The target is the stage 0 sporulation protein A homolog from Pseudobacteroides.

Target sequence: MYSIILISNDNFGNSLKKELRKRKFKMFFSSKPKPGLDKAKTKRPDILIINYVFKGSFMLFDMIKEIRSDSTLKNSLVFILSENKDEFDKVLAIELGADEYMVKPVDINQILFKLKCLLRYKKNILH

Starting nanobody, numbered sequentially along the chain: QVQLQESGGGLVQAGGSLRLSCAGSGRISDSYVLAWFRQAPGKEREFVSSIVKTFGLIVYRDSVKGRFTIARDNAANAVYLQMNSLKPEDTAVYYCAAKDLLEGRLYWGQGTQVTVSS

Every structure here is a computer model, and every effect on binding is predicted from those models rather than measured.

We begin with the starting nanobody as the template and make V33W/V52M/L101F. Its Val33, in CDR1, packs against target Phe88 and Leu92, while Val52, in CDR2, grazes Leu92. Leu101, in CDR3, lies against target Phe58 and Phe61 and forms backbone hydrogen bonds with Ser57 and Phe58. The mutant scores far below the template, and no reliable binding pose emerges. All three side chains grow, so crowding is plausible, though we cannot single one out.

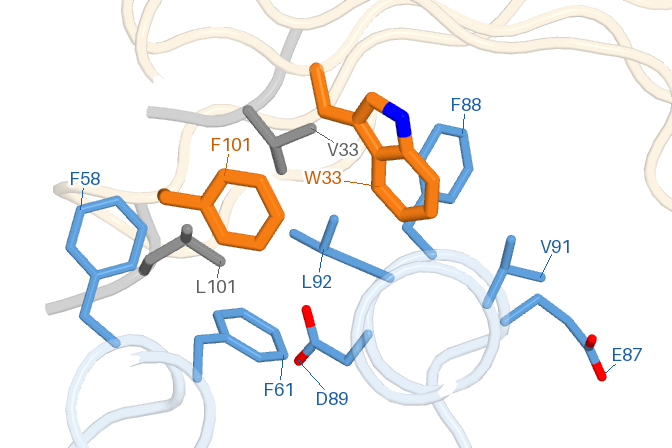
L101F and V33W near target Phe58, Phe61, Phe88 and Leu92, with old side chains in gray, new ones in orange and target residues in blue. Each close-up shows one of several predicted models, with close polar atoms joined by dashes; the text counts only contacts that most of the models share.

Next comes K99M alone. Lys99, in CDR3, forms salt bridges with target Asp86 and Asp89 and rests against Phe88. This also scores far below the template, with no dependable pose. Methionine keeps the length but lacks the charge, which suggests that this version of the nanobody relies on those salt bridges.

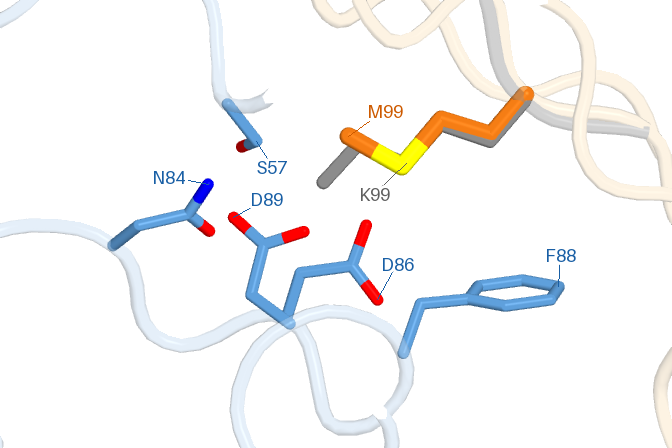
K99M overlaid on the template's pose, near target Asp86, Phe88 and Asp89.

V33A shortens the CDR1 side chain that touches target Phe88 and Leu92. The score lands far above the template's, so this mutant becomes the template. Ala33 keeps only the Phe88 contact, but elsewhere framework Phe47 reaches target Glu87, and CDR3 Glu103 gains a salt bridge with target Lys55. The smaller residue probably lets the whole nanobody settle more comfortably around Phe88.

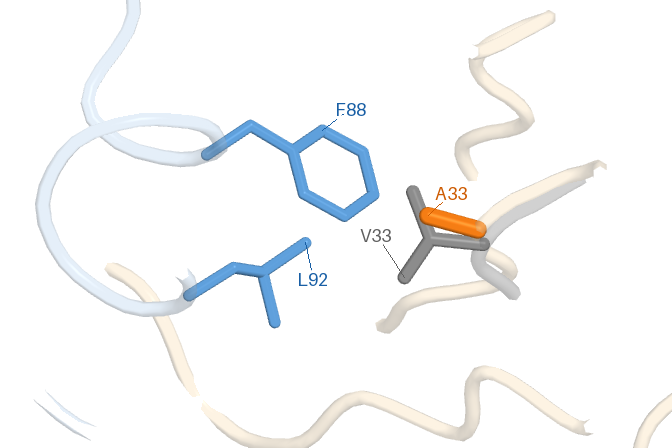
V33A beside target Phe88 and Leu92.

Now consider F55Y/L57I/G104V. In CDR2, Phe55 packs against target Phe58, Phe61, Asp62 and Leu96, and Leu57 also meets Leu96. Gly104, in CDR3, just brushes target Lys55 and Gly56. This combination falls far below the template. Tyr55 hydrogen-bonds to Asp62 and reaches Lys65, Ile57 shifts to Glu95, and Val104 only skims Lys55. The nanobody's Glu103 loses its salt bridge, which may contribute. A new hydrogen bond is clearly no guarantee of a better score.

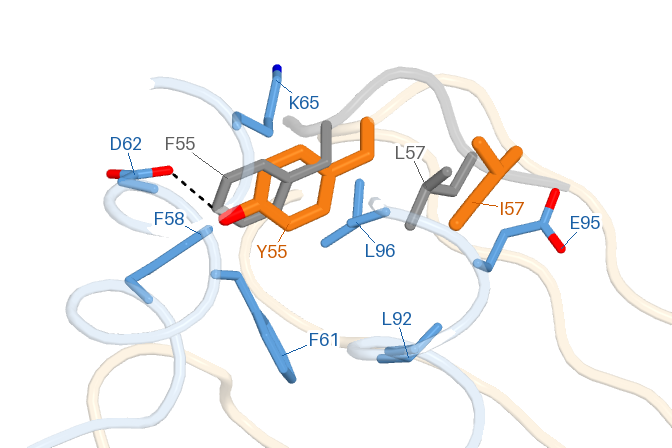
F55Y and L57I near target Phe58, Phe61, Asp62, Lys65, Glu95 and Leu96.

V59I/L102Y/G104N changes Gly104 together with CDR2 Val59, which touches target Glu95, and CDR3 Leu102, which touches target Phe58. It scores about level with the template, which we keep. Ile59 adds target Val91, Tyr102 stays on Phe58, Asn104 hydrogen-bonds to target Ser57, and the nanobody's Phe55 reaches Lys65. However, Ser31 leaves target Phe58, Phe47 leaves Glu87, and the Glu103 salt bridge disappears. Gains and losses seem to cancel.

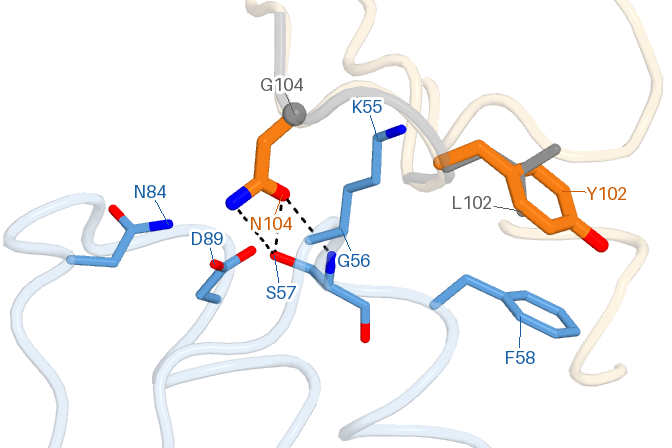
G104N and L102Y near target Lys55, Gly56, Ser57 and Phe58.

L102I swaps the leucine on target Phe58 for its isomer. The score is essentially unchanged, and the template stays. Ile102 packs on the same ring, and the nanobody's Leu57 picks up target Glu95. Either aliphatic shape appears adequate here.

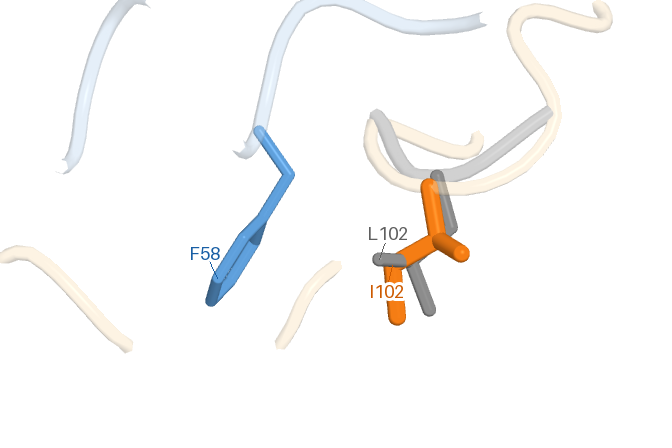
L102I against target Phe58.

With A35V we enlarge another CDR1 residue that lies against target Phe88. This one scores below the template. Val35 still touches Phe88 and gains no new partner. As at position 33, alanine is preferred to valine, perhaps because the ring leaves little room for a branched side chain.

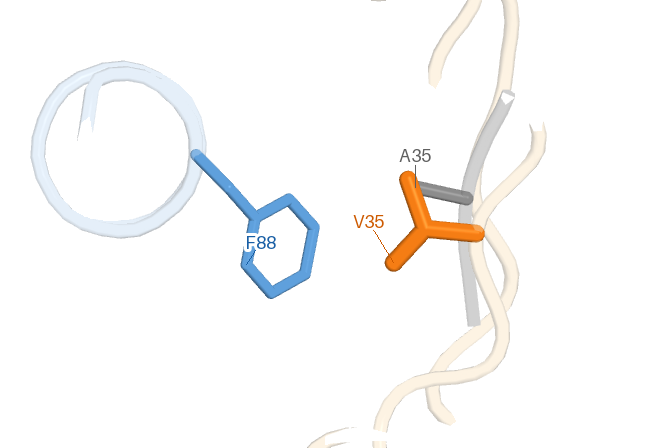
A35V against target Phe88.

S31W/L101A/G104A involves CDR1 Ser31, which touches target Phe58, along with Leu101 on Phe58 and Phe61, and Gly104 near Lys55 and Gly56. The result is far below the template, without a trustworthy pose. Alanine would give up most of the leucine's hydrophobic packing, but the bulky tryptophan or the loss of a flexible glycine could also matter.

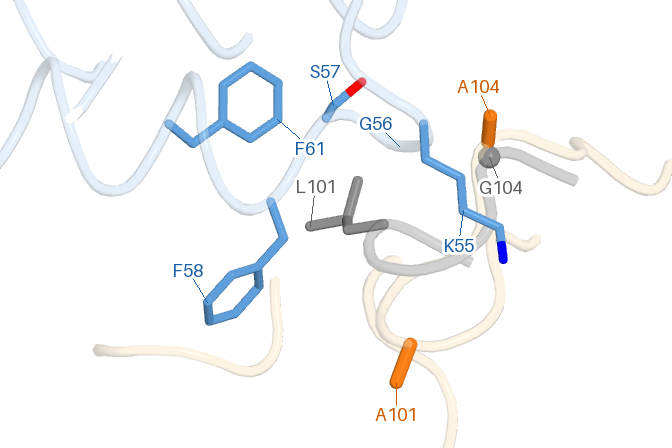
L101A and G104A overlaid on the template's pose, near target Lys55, Gly56, Ser57, Phe58 and Phe61.

L57E/L101H/G104Q puts polar residues in place of Leu57, which touches target Leu96, Leu101, which touches Phe58 and Phe61, and Gly104, which skirts Gly56. It scores far below the template, and the model cannot place it with confidence. Two hydrophobic contacts receive charged or polar groups at once, likely a poor match for those greasy target residues.

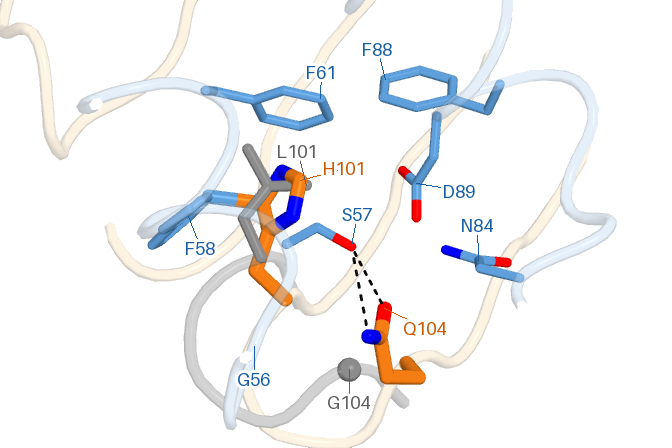
L101H and G104Q near target Gly56, Ser57, Phe58 and Phe61.

In L34Y/K99T/L101I, the outgoing residues are CDR1 Leu34, which hardly reaches target Phe88, Lys99, paired with Asp86 and Asp89, and Leu101 on Phe58 and Phe61. Again the score drops far below the template's and the pose is uncertain. Threonine cannot make the salt bridges, and isoleucine branches closer to the hydrogen-bonded backbone than leucine does. Either could be responsible, as could the larger tyrosine.

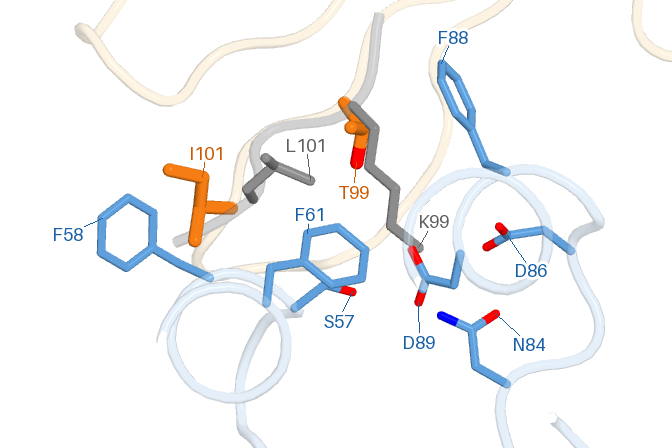
L101I and K99T overlaid on the template's pose, near target Phe58, Phe61, Asp86, Phe88 and Asp89.

S31T/T54V/L102I changes one residue in each CDR, and all three originals touch target Phe58. This mutant scores above the template and replaces it. Val54 and Ile102 stay packed on the ring, while Thr31 only grazes it. Since L102I was neutral alone, the other two are the likelier contributors. Trading a hydroxyl for a methyl at position 54 should suit an aromatic neighbor, but that substitution is not isolated.

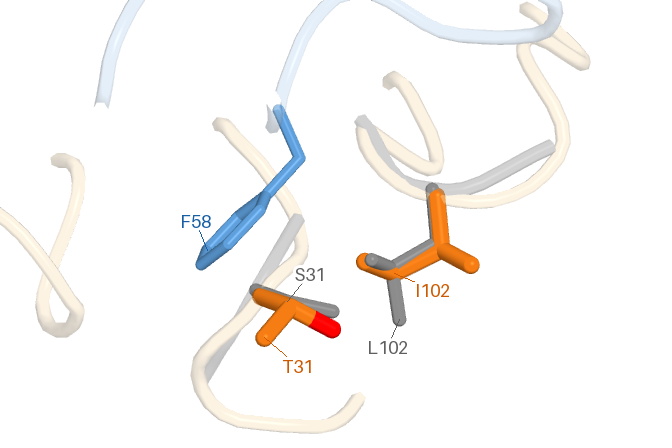
L102I and S31T around target Phe58.

L106R puts a charge in place of a CDR3 leucine that packs on target Phe88. It comes in below the template. Arg106 keeps the Phe88 contact and forms a salt bridge with target Asp86, but framework Phe47 loses a backbone hydrogen bond that it makes with target Glu87 in the template. The new ion pair apparently does not repay the disturbance around Phe88.

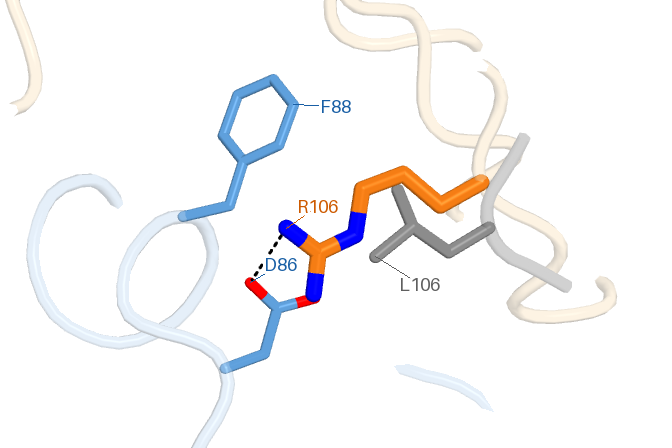
L106R near target Asp86 and Phe88.

K53I/K99M/R105D removes three positive side chains. Lys99 bridges to target Asp86 and Asp89 and touches Phe88, whereas CDR2 Lys53 and CDR3 Arg105 have no lasting target contact. The mutant scores above the template and is carried forward. Met99 packs against Phe88 and Asp89 without salt bridges, and Ile53 and Asp105 still make no steady contact. Recall that K99M alone scored far below the starting design. Its effect seems to depend on the surrounding sequence, perhaps on the fit that Ala33 allows, but the contacts do not explain the gain.

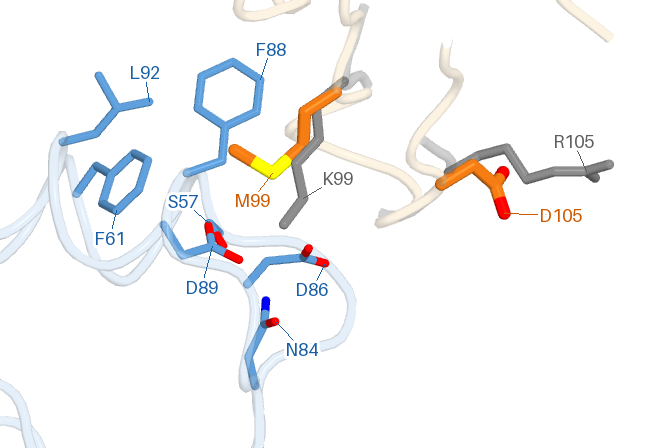
K99M and R105D, with target Asp86, Phe88, Asp89 and Leu92.

T31S/I53K/M99K restores three starting residues. Thr31 and Ile53 make no persistent target contact in this template, and Met99 lies on target Phe88 and Asp89. The score falls below the template's. Lys99 touches Phe88 and regains the Asp89 salt bridge, while Ser31 and Lys53 find no steady partner. Asp105 is still present, so it is not enough by itself to hold the score.

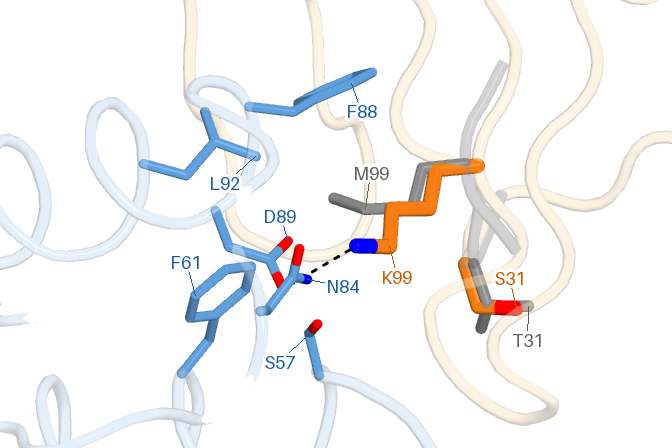
M99K and T31S, with target Phe88, Asp89 and Leu92.

For F55Y/L101I/I102D, the nanobody's Phe55 starts against target Phe58, Phe61, Asp62 and Lys65, and Leu101 against Phe58 and Phe61. Ile102 packs on Phe58 and makes a backbone hydrogen bond to target Gly56. We get a score far below the template's and no convincing pose. All three substitutions border Phe58, and a charged aspartate beside that ring looks especially costly, though its share is unknown.

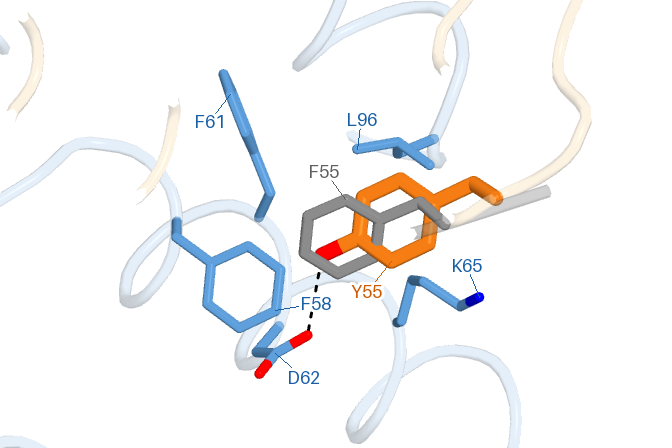
F55Y near target Phe58, Phe61, Asp62, Lys65 and Leu96.

T31S/M99K/D105E changes Met99, on target Phe88 and Asp89, together with Thr31 and Asp105, neither of which is in steady contact. It scores below the template. Lys99 touches Phe88 and recovers both salt bridges, to Asp86 and Asp89, while the other two remain without partners. Both mutants that restore this lysine lose ground, perhaps because burying its charge costs more than the pairing returns. Both also carry T31S, so the cause stays open.

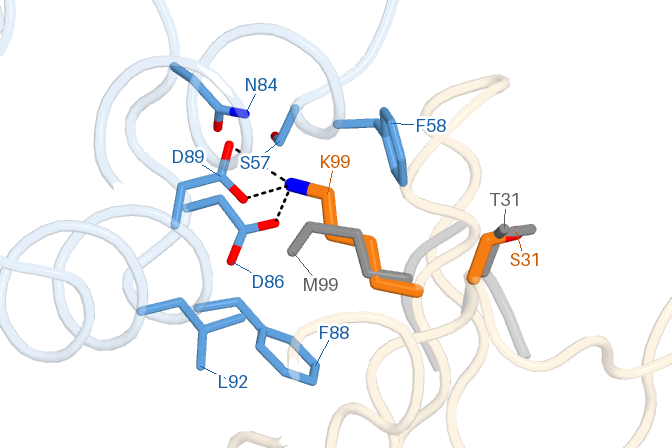
M99K and T31S, with target Phe58, Asp86, Phe88 and Asp89.

L34M/L101V/I102R alters Leu34, at the fringe of target Phe88, and the Leu101 and Ile102 pair that packs on Phe58 and hydrogen-bonds to the target backbone. The mutant sits far below the template, with its pose unresolved. Valine may be too short to reach Phe61, and arginine brings a charge next to Phe58, so this stretch of CDR3 may lose its hold.

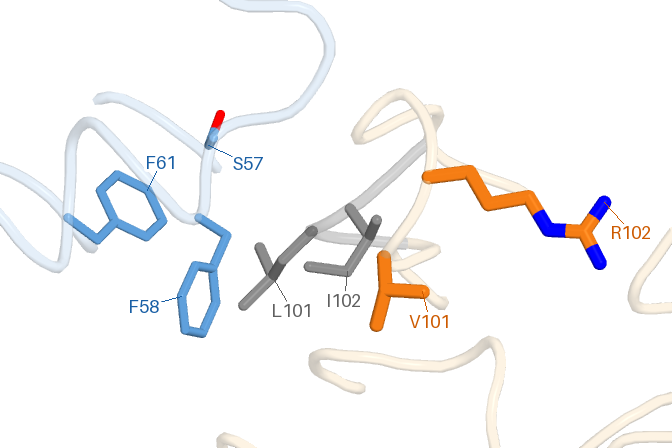
L101V and I102R overlaid on the template's pose, near target Ser57, Phe58 and Phe61.

F55L/V59N/L101F exchanges the residue types at nanobody positions 55 and 101, which both touch target Phe58 and Phe61, and makes Val59 polar beside target Glu95. It scores far below the template and yields no reliable pose. The two exchanged positions stay hydrophobic, so shape may matter as much as hydrophobicity, although Asn59 could share the blame.

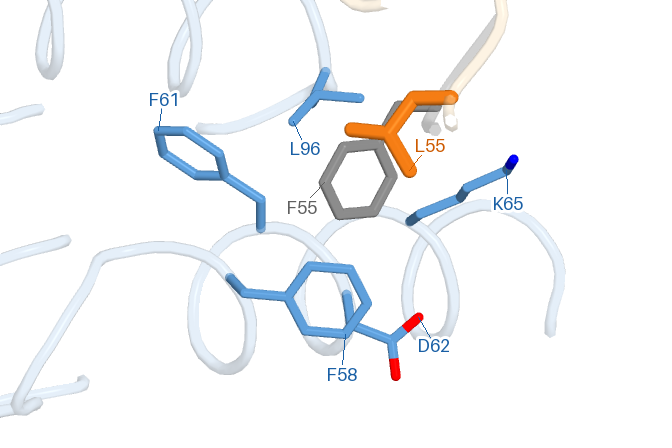
F55L overlaid on the template's pose, near target Phe58, Phe61, Asp62, Lys65 and Leu96.

The best design is therefore the template carrying S31T/V33A/K53I/T54V/K99M/L102I/R105D. It scores far above the starting nanobody, and its interface is predicted with confidence.

Its sequence is: QVQLQESGGGLVQAGGSLRLSCAGSGRISDTYALAWFRQAPGKEREFVSSIVIVFGLIVYRDSVKGRFTIARDNAANAVYLQMNSLKPEDTAVYYCAAMDLIEGDLYWGQGTQVTVSS

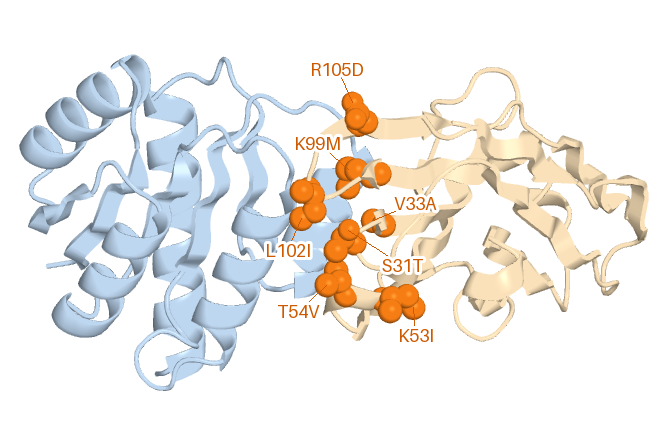
The final complex, with the target in pale blue, the nanobody in pale orange and the side chains that differ from the start as orange spheres.

So what does this target want? The predictions favor close, mostly hydrophobic packing around two of its phenylalanines. Target Phe88 is surrounded by the nanobody's Ala33, Ala35, Phe37, Ala97, Met99 and Leu106. Keep positions 33 and 35 small and position 106 hydrophobic. Alanine at 33 is the one substitution that gives a large predicted gain on its own. Position 99 depends on context: the starting design favors lysine, while the best design carries methionine.

Target Phe58 is covered by the nanobody's Val54, Phe55, Leu101 and Ile102, with Phe55 and Leu101 also reaching Phe61. The predictions favor keeping those two, since every mutant that changes either scores far below its template, though always with other substitutions present. Position 102 accepts leucine or isoleucine, and tyrosine in one combination.

Around the edges, the favored design keeps CDR3 backbone hydrogen bonds to target Gly56, Ser57 and Phe58, and the salt bridge from Glu103 to target Lys55. Its Phe47, Val52, Leu57 and Val59 cover the target helix from Glu87 to Leu96. The predictions argue against extra bulk beside Phe88, charged or polar replacements for the aliphatic residues on Phe58, and new hydrogen bonds or salt bridges that come at the expense of the existing fit.